Client: The target is a bacterial GIY-YIG domain-containing protein, or possibly one domain of it: MNEAILYILYSPLHKAIKIGISDISGRRFASHRTKGWILIKYWHFFERDKARQVESIVLNTLRQRHGHFLDKADMPQNGYTETFDASKITRRALIRMVNKAIKES

The starting binder is a nanobody: QVQLVESGGGLVQAGGSLRLSCAASRSTFSILLMGWYRQAPGKQRELVADIFSGGLTGYADSVKGRFTIARDNAKNTAYLQMNSLKPEDTAVYYCNALFRRPGGLQLWGQGTQVTVSS

Predicted starting complex, target first:
Amino acid sequence: MNEAILYILYSPLHKAIKIGISDISGRRFASHRTKGWILIKYWHFFERDKARQVESIVLNTLRQRHGHFLDKADMPQNGYTETFDASKITRRALIRMVNKAIKES
Amino acid sequence: QVQLVESGGGLVQAGGSLRLSCAASRSTFSILLMGWYRQAPGKQRELVADIFSGGLTGYADSVKGRFTIARDNAKNTAYLQMNSLKPEDTAVYYCNALFRRPGGLQLWGQGTQVTVSS
């Protein structure tokens, strides 16, 4: 059970985009779905540690450029530090960053 | 190439039941997540129910207790049992599948009309 998915979600309510990781049981991904987050893209990894490396590379780049967008009051289910203003970063740009990080990992 | 083939829709009176099926054709990749979204005229497509390969289910609040999703992993098929149907369940229901593939693969079915008359 070392597999994971890395996902990009969009919230129409918050106008926010986020990146995250879930195991293949889907529990963490499911919790975001119940709060209205829409799946944009996912990647399957046979090794969770590689998914974490990719996520870390992308998050470090995004946080240096943008900071996180939502706070705990906006997103009490956790993961708010991994959210970004969708008007400042497009889903395509985020997908390209993930794909680049995969190639470099 | 992989296709999702949907069946089981139709016209039913309120209080009735329907069972939707969605079968994936040949694939070298197993399916992580199968489910249904629905779209009524003038509305955005919304999640109805989904099920991961390990059995974790998710349901929209509007269908909890009335709809049940199940899957047969050997047949790459999911089933949505819809009981106690209401006119507000009227929509086109789209099967969705996420595959266990490194670059990801998400497919949609062609859509199945469900009409619930009062």

Where do they meet?

Consultant: The target's site includes a loop at I24 to G26, a helical stretch with F29, A30, R33 and T34, and strand residues from L39 to H44. Numbering is sequential along each chain, with no antibody scheme. All structures and outcomes here come from computation, not from experiment.

Client: The first step swaps L to M at position 56, in the binder's CDR2, where leucine rests on target G26. Say what that does to the interaction.

Consultant: Nothing notable; the predicted interaction holds. M56 lies against target R27 instead, while binder L33 picks up target F29 and binder Q44 picks up target P12. These contacts bring no clear benefit, so the starting design remains the running best.

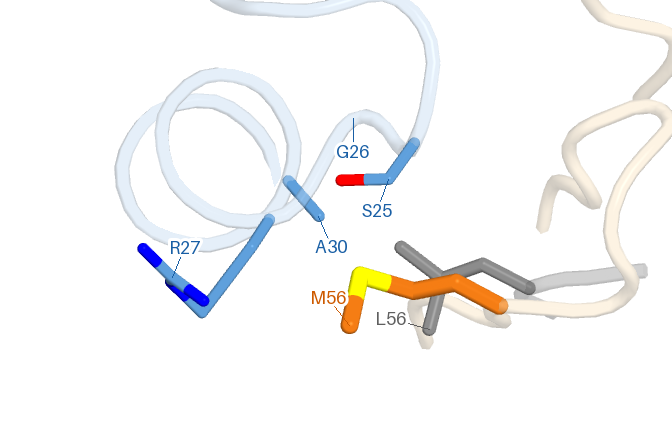
L to M at position 56, with the old side chain gray, the new one orange, and target S25, G26, R27 and A30 blue. Here and below, any dashes link polar atoms that lie close in one sampled model; the text goes by what most predictions agree on, which may be fewer bonds.

Client: In CDR3, L98 sits against target L39 and Y42. Help me understand how L to I at position 98 affects recognition.

Consultant: Predicted recognition suffers, so leucine stays. Isoleucine meets the same target residues, so the contacts alone don't explain the loss. Branching closer to the backbone may fit this hydrophobic patch less well.

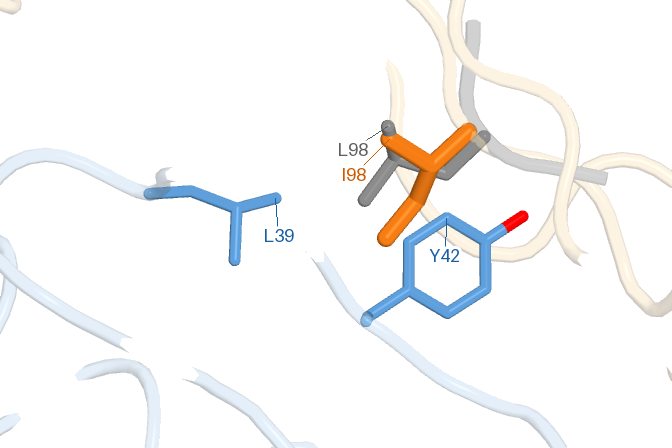
L to I at position 98, beside target L39 and Y42.

Client: F52 in CDR2 covers target S25, G26 and F29. Could F to Y at position 52 cost the binder some grip?

Consultant: No, the modelled grip stays as before. Tyrosine trades target S25 for A30 and hydrogen-bonds to target R33. The new bond may only repay the cost of taking the hydroxyl out of water. Phenylalanine stays.

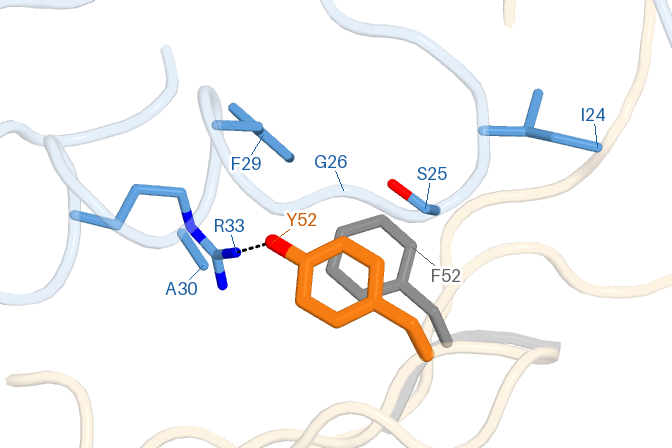
F to Y at position 52, with target S25, G26, F29, A30 and R33.

Client: G58 in CDR2 only grazes target R33. Say what G to Y at position 58 does to the interaction.

Consultant: The computed interaction is much the same. Tyrosine leans on target T34, so there seems to be room for a ring but little reward for it. The swap is not kept.

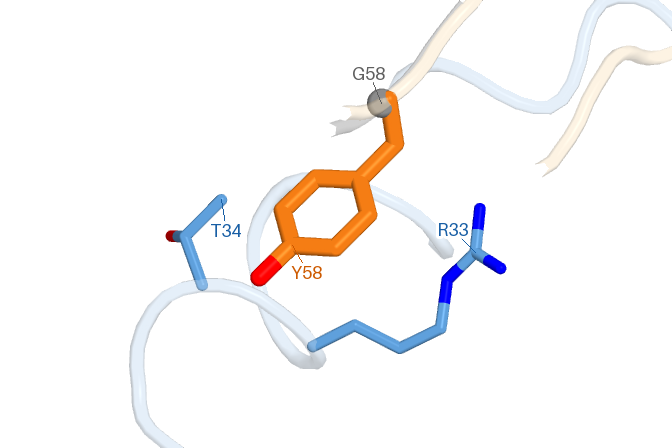
G to Y at position 58, near target R33 and T34.

Client: D50 in CDR2 lies against target R33 and forms a salt bridge with it. What does D to N at position 50 mean for recognition?

Consultant: Recognition is predicted to suffer badly, and no reliable bound arrangement emerges. Asparagine is about the size of aspartate but neutral, which suggests that the negative charge facing the arginine is what matters. D50 stays.

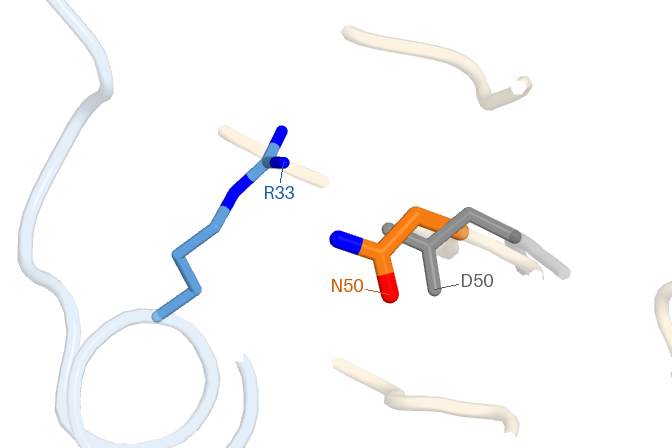
D to N at position 50, with target R33.

Client: F99 in CDR3 makes a backbone hydrogen bond to target Y42. Could F to Y at position 99 loosen the grip?

Consultant: No, the expected grip is about the same. The bond persists, probably because a main-chain contact is indifferent to a hydroxyl at the far end of the ring. The running best is unchanged.

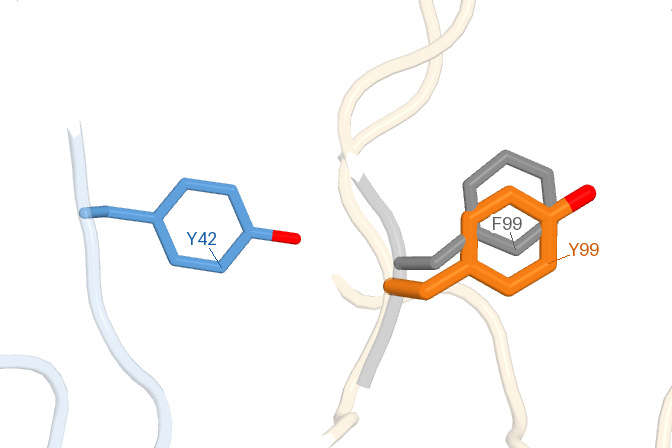
F to Y at position 99, beside target Y42.

Client: Back to binder G58 and its faint contact with target R33. Say what G to A at position 58 does to the interaction.

Consultant: It tightens the predicted interaction, and A58 joins the running best. Alanine only brushes target A30 and T34, while binder L98 gains contact with target F29. With so little direct contact, the methyl group may help by steadying the backbone or subtly reseating the binder, in a way the much larger tyrosine does not.

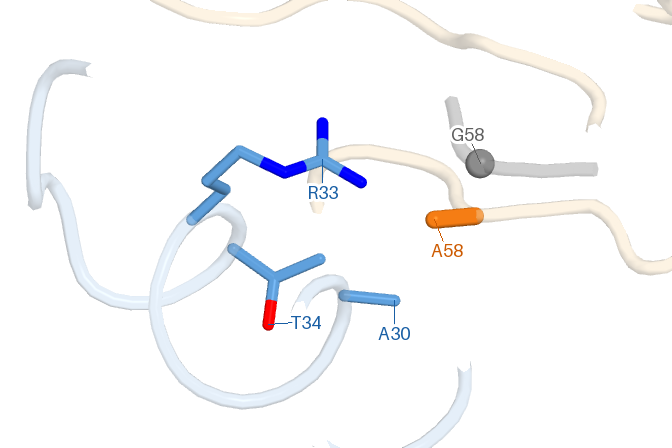
G to A at position 58, near target A30, R33 and T34.

Client: In the running best, the binder's L33, in CDR1, touches target F29. How does L to V at position 33 affect recognition?

Consultant: Recognition looks essentially the same in the prediction. The shorter valine has no consistent contact with the target, which suggests that leucine's contact contributes little. The swap is not carried forward.

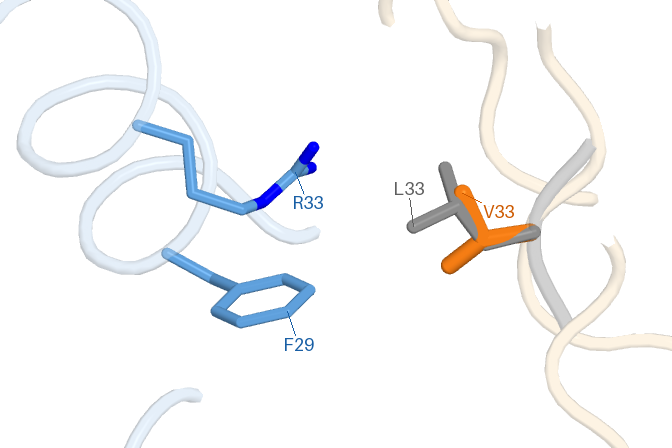
L to V at binder position 33, with target F29 and R33.

Client: G103 in CDR3 has a backbone hydrogen bond to target K41. Could G to D at position 103 cost some grip?

Consultant: No, the modelled grip tightens, and D103 is kept alongside A58. The same backbone bond remains, so the contacts don't account for the gain. Aspartate may restrain the loop or benefit from the lysine's positive charge nearby, though no salt bridge appears.

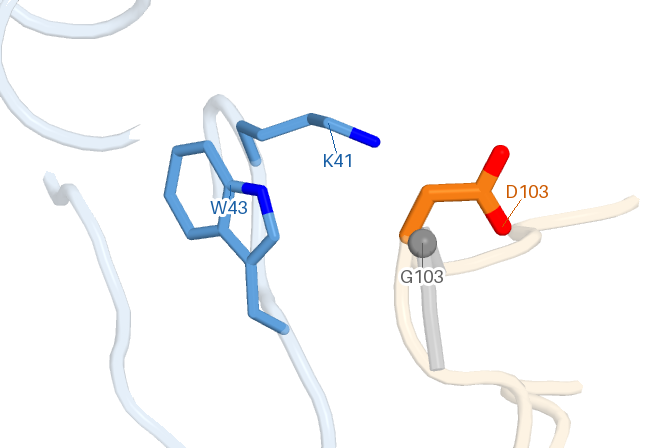
G to D at position 103, beside target K41 and W43.

Client: Binder L56 now lies along target S25, G26 and R27. Say what L to N at position 56 does to the interaction.

Consultant: It tightens the computed interaction, so N56 enters the running best. Asparagine sits against target S25 and hydrogen-bonds to its backbone. A short amide probably suits this polar loop because it can pair with the main chain, which the side chains of leucine and methionine are poorly equipped to do.

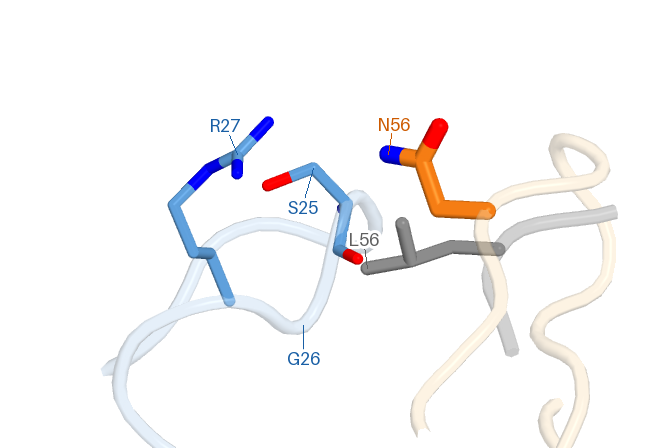
L to N at position 56, with target S25, G26 and R27.

Client: R100 in CDR3 forms a salt bridge with target E3 and rests on target H44. I wonder how R to H at position 100 affects recognition.

Consultant: Predicted recognition suffers greatly, and arginine stays. Histidine still meets target H44, but the salt bridge to target E3 becomes a hydrogen bond. Being shorter and mostly uncharged, it likely cannot replace arginine's attraction to the glutamate.

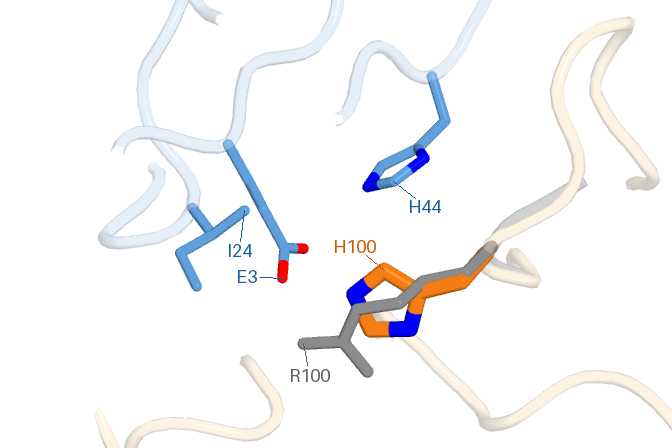
R to H at position 100, with target E3, I24 and H44.

Client: Binder F52 still covers target S25, G26 and F29. Could F to Y at position 52 cost grip in the present running best?

Consultant: No, the predicted grip again stays as before. This time tyrosine lies on target I24 and G26, and binder R100 gains packing against target E3. Either ring seems acceptable, with no evident benefit from the hydroxyl, so F52 remains.

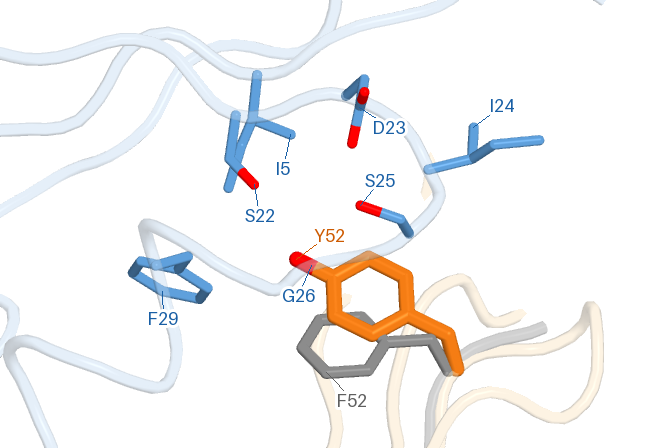
F to Y at position 52, with target I24, S25, G26 and F29.

Client: Q106 in CDR3 scarcely reaches target L39 and Y42. Say what Q to W at position 106 does to the interaction.

Consultant: It loosens the modelled interaction. Tryptophan presses against target L39, I40 and Y42, but a main-chain hydrogen bond between binder P102 and target H44 disappears. The bulky ring may pull CDR3 out of alignment with the strand, so glutamine stays.

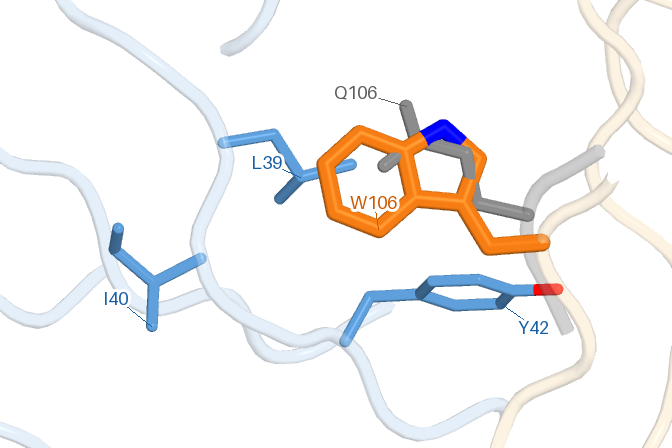
Q to W at position 106, beside target L39, I40 and Y42.

Client: Binder L98 now nestles among target F29, L39 and Y42. Help me understand what L to F at position 98 does to recognition.

Consultant: Recognition is expected to fall sharply, and the swap is dropped. There is no trustworthy model of the complex to read contacts from. A rigid aromatic ring may simply be too large for the space that leucine fills.

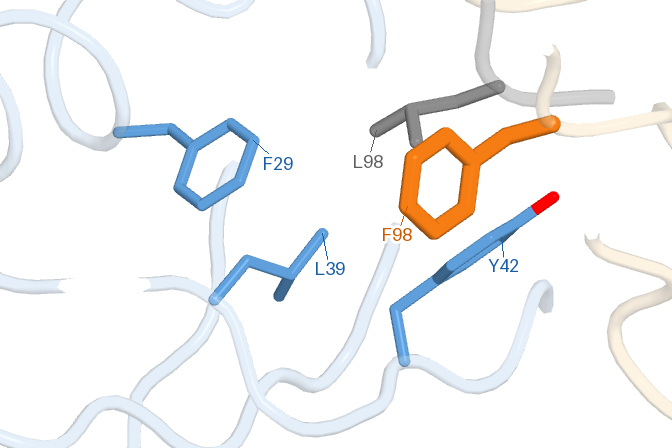
L to F at position 98, with target F29, L39 and Y42.

Client: Binder Q106 still skims target L39 and Y42. Could Q to E at position 106 weaken the grip?

Consultant: No, the computed grip holds. Glutamate keeps only a glancing contact with target L39. A similarly sized side chain seems tolerated at this fringe even when charged, but the running best keeps glutamine.

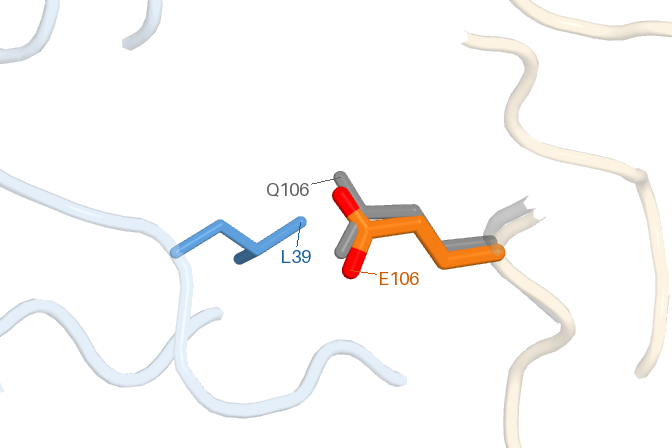
Q to E at position 106, near target L39.

Client: G104 in CDR3 lightly touches target K41 and Y42. What is the effect of G to H at position 104 on recognition?

Consultant: Recognition suffers in the prediction, so glycine stays. Histidine lies across target Y42, W43 and H44 and hydrogen-bonds to the H44 backbone. Binder R101 also gains a backbone bond to target H44 and rests against it and target F46. However, binder P102 and D103 lose their backbone bonds to target H44 and K41, respectively. The loop appears to rearrange, giving up more than it gains.

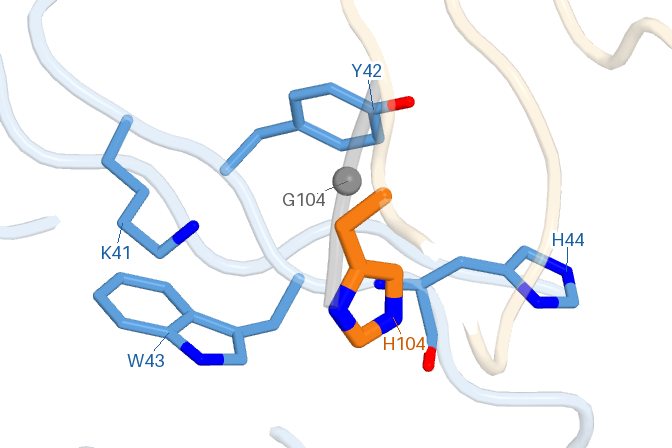
G to H at position 104, with target K41, Y42, W43 and H44.

Client: Take binder L98 again, against target F29, L39 and Y42. Say what L to V at position 98 does to the interaction.

Consultant: It greatly loosens the predicted interaction, leaving no dependable placement for the binder. Valine is shorter and, like isoleucine, branches near the backbone, so it probably fails to fill the patch. Leucine stays.

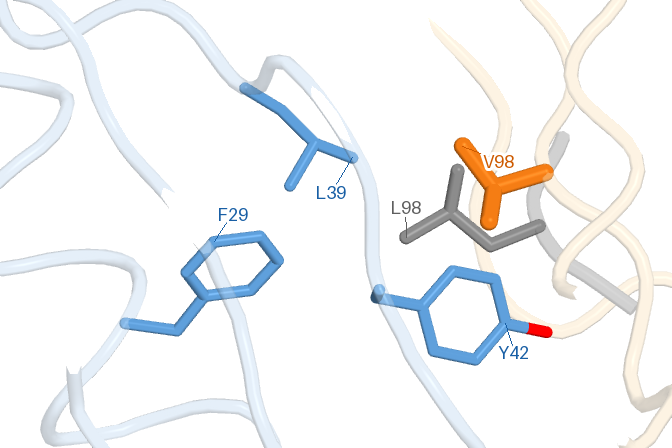
L to V at position 98, with target F29, L39 and Y42.

Client: Which design comes out best overall?

Consultant: The one combining G to A at position 58, G to D at position 103 and L to N at position 56. It is predicted to bind far better than the start, with a confidently modelled interface: QVQLVESGGGLVQAGGSLRLSCAASRSTFSILLMGWYRQAPGKQRELVADIFSGGNTAYADSVKGRFTIARDNAKNTAYLQMNSLKPEDTAVYYCNALFRRPDGLQLWGQGTQVTVSS

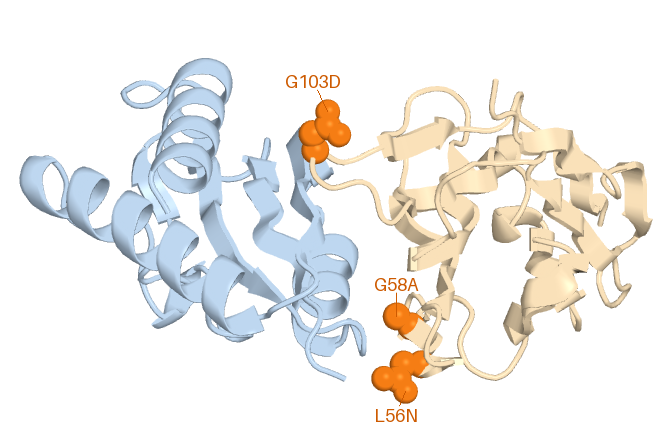
The whole final complex, with the target pale blue, the binder pale orange, and side chains that differ from the start as orange spheres.

Client: So what does this target want from a binder?

Consultant: The predictions favor opposite charges at the anchors: binder D50 facing target R33, and binder R100 facing target E3. They also favor leucine at binder position 98, against target F29, L39 and Y42, where shape seems to matter beyond hydrophobicity. Along the target's strand from K41 to H44, they favor keeping the backbone hydrogen bonds made by binder F99, P102, D103 and L105, with aspartate at 103 and glycine at 104.

In CDR2, they favor a small alanine at 58 and an asparagine at 56 that bonds to the backbone of target S25, while accepting either phenylalanine or tyrosine at 52. They argue against neutralizing the anchors, reshaping the side chain at 98, or adding bulk at 104 or 106, where extra contact comes with lost backbone bonds.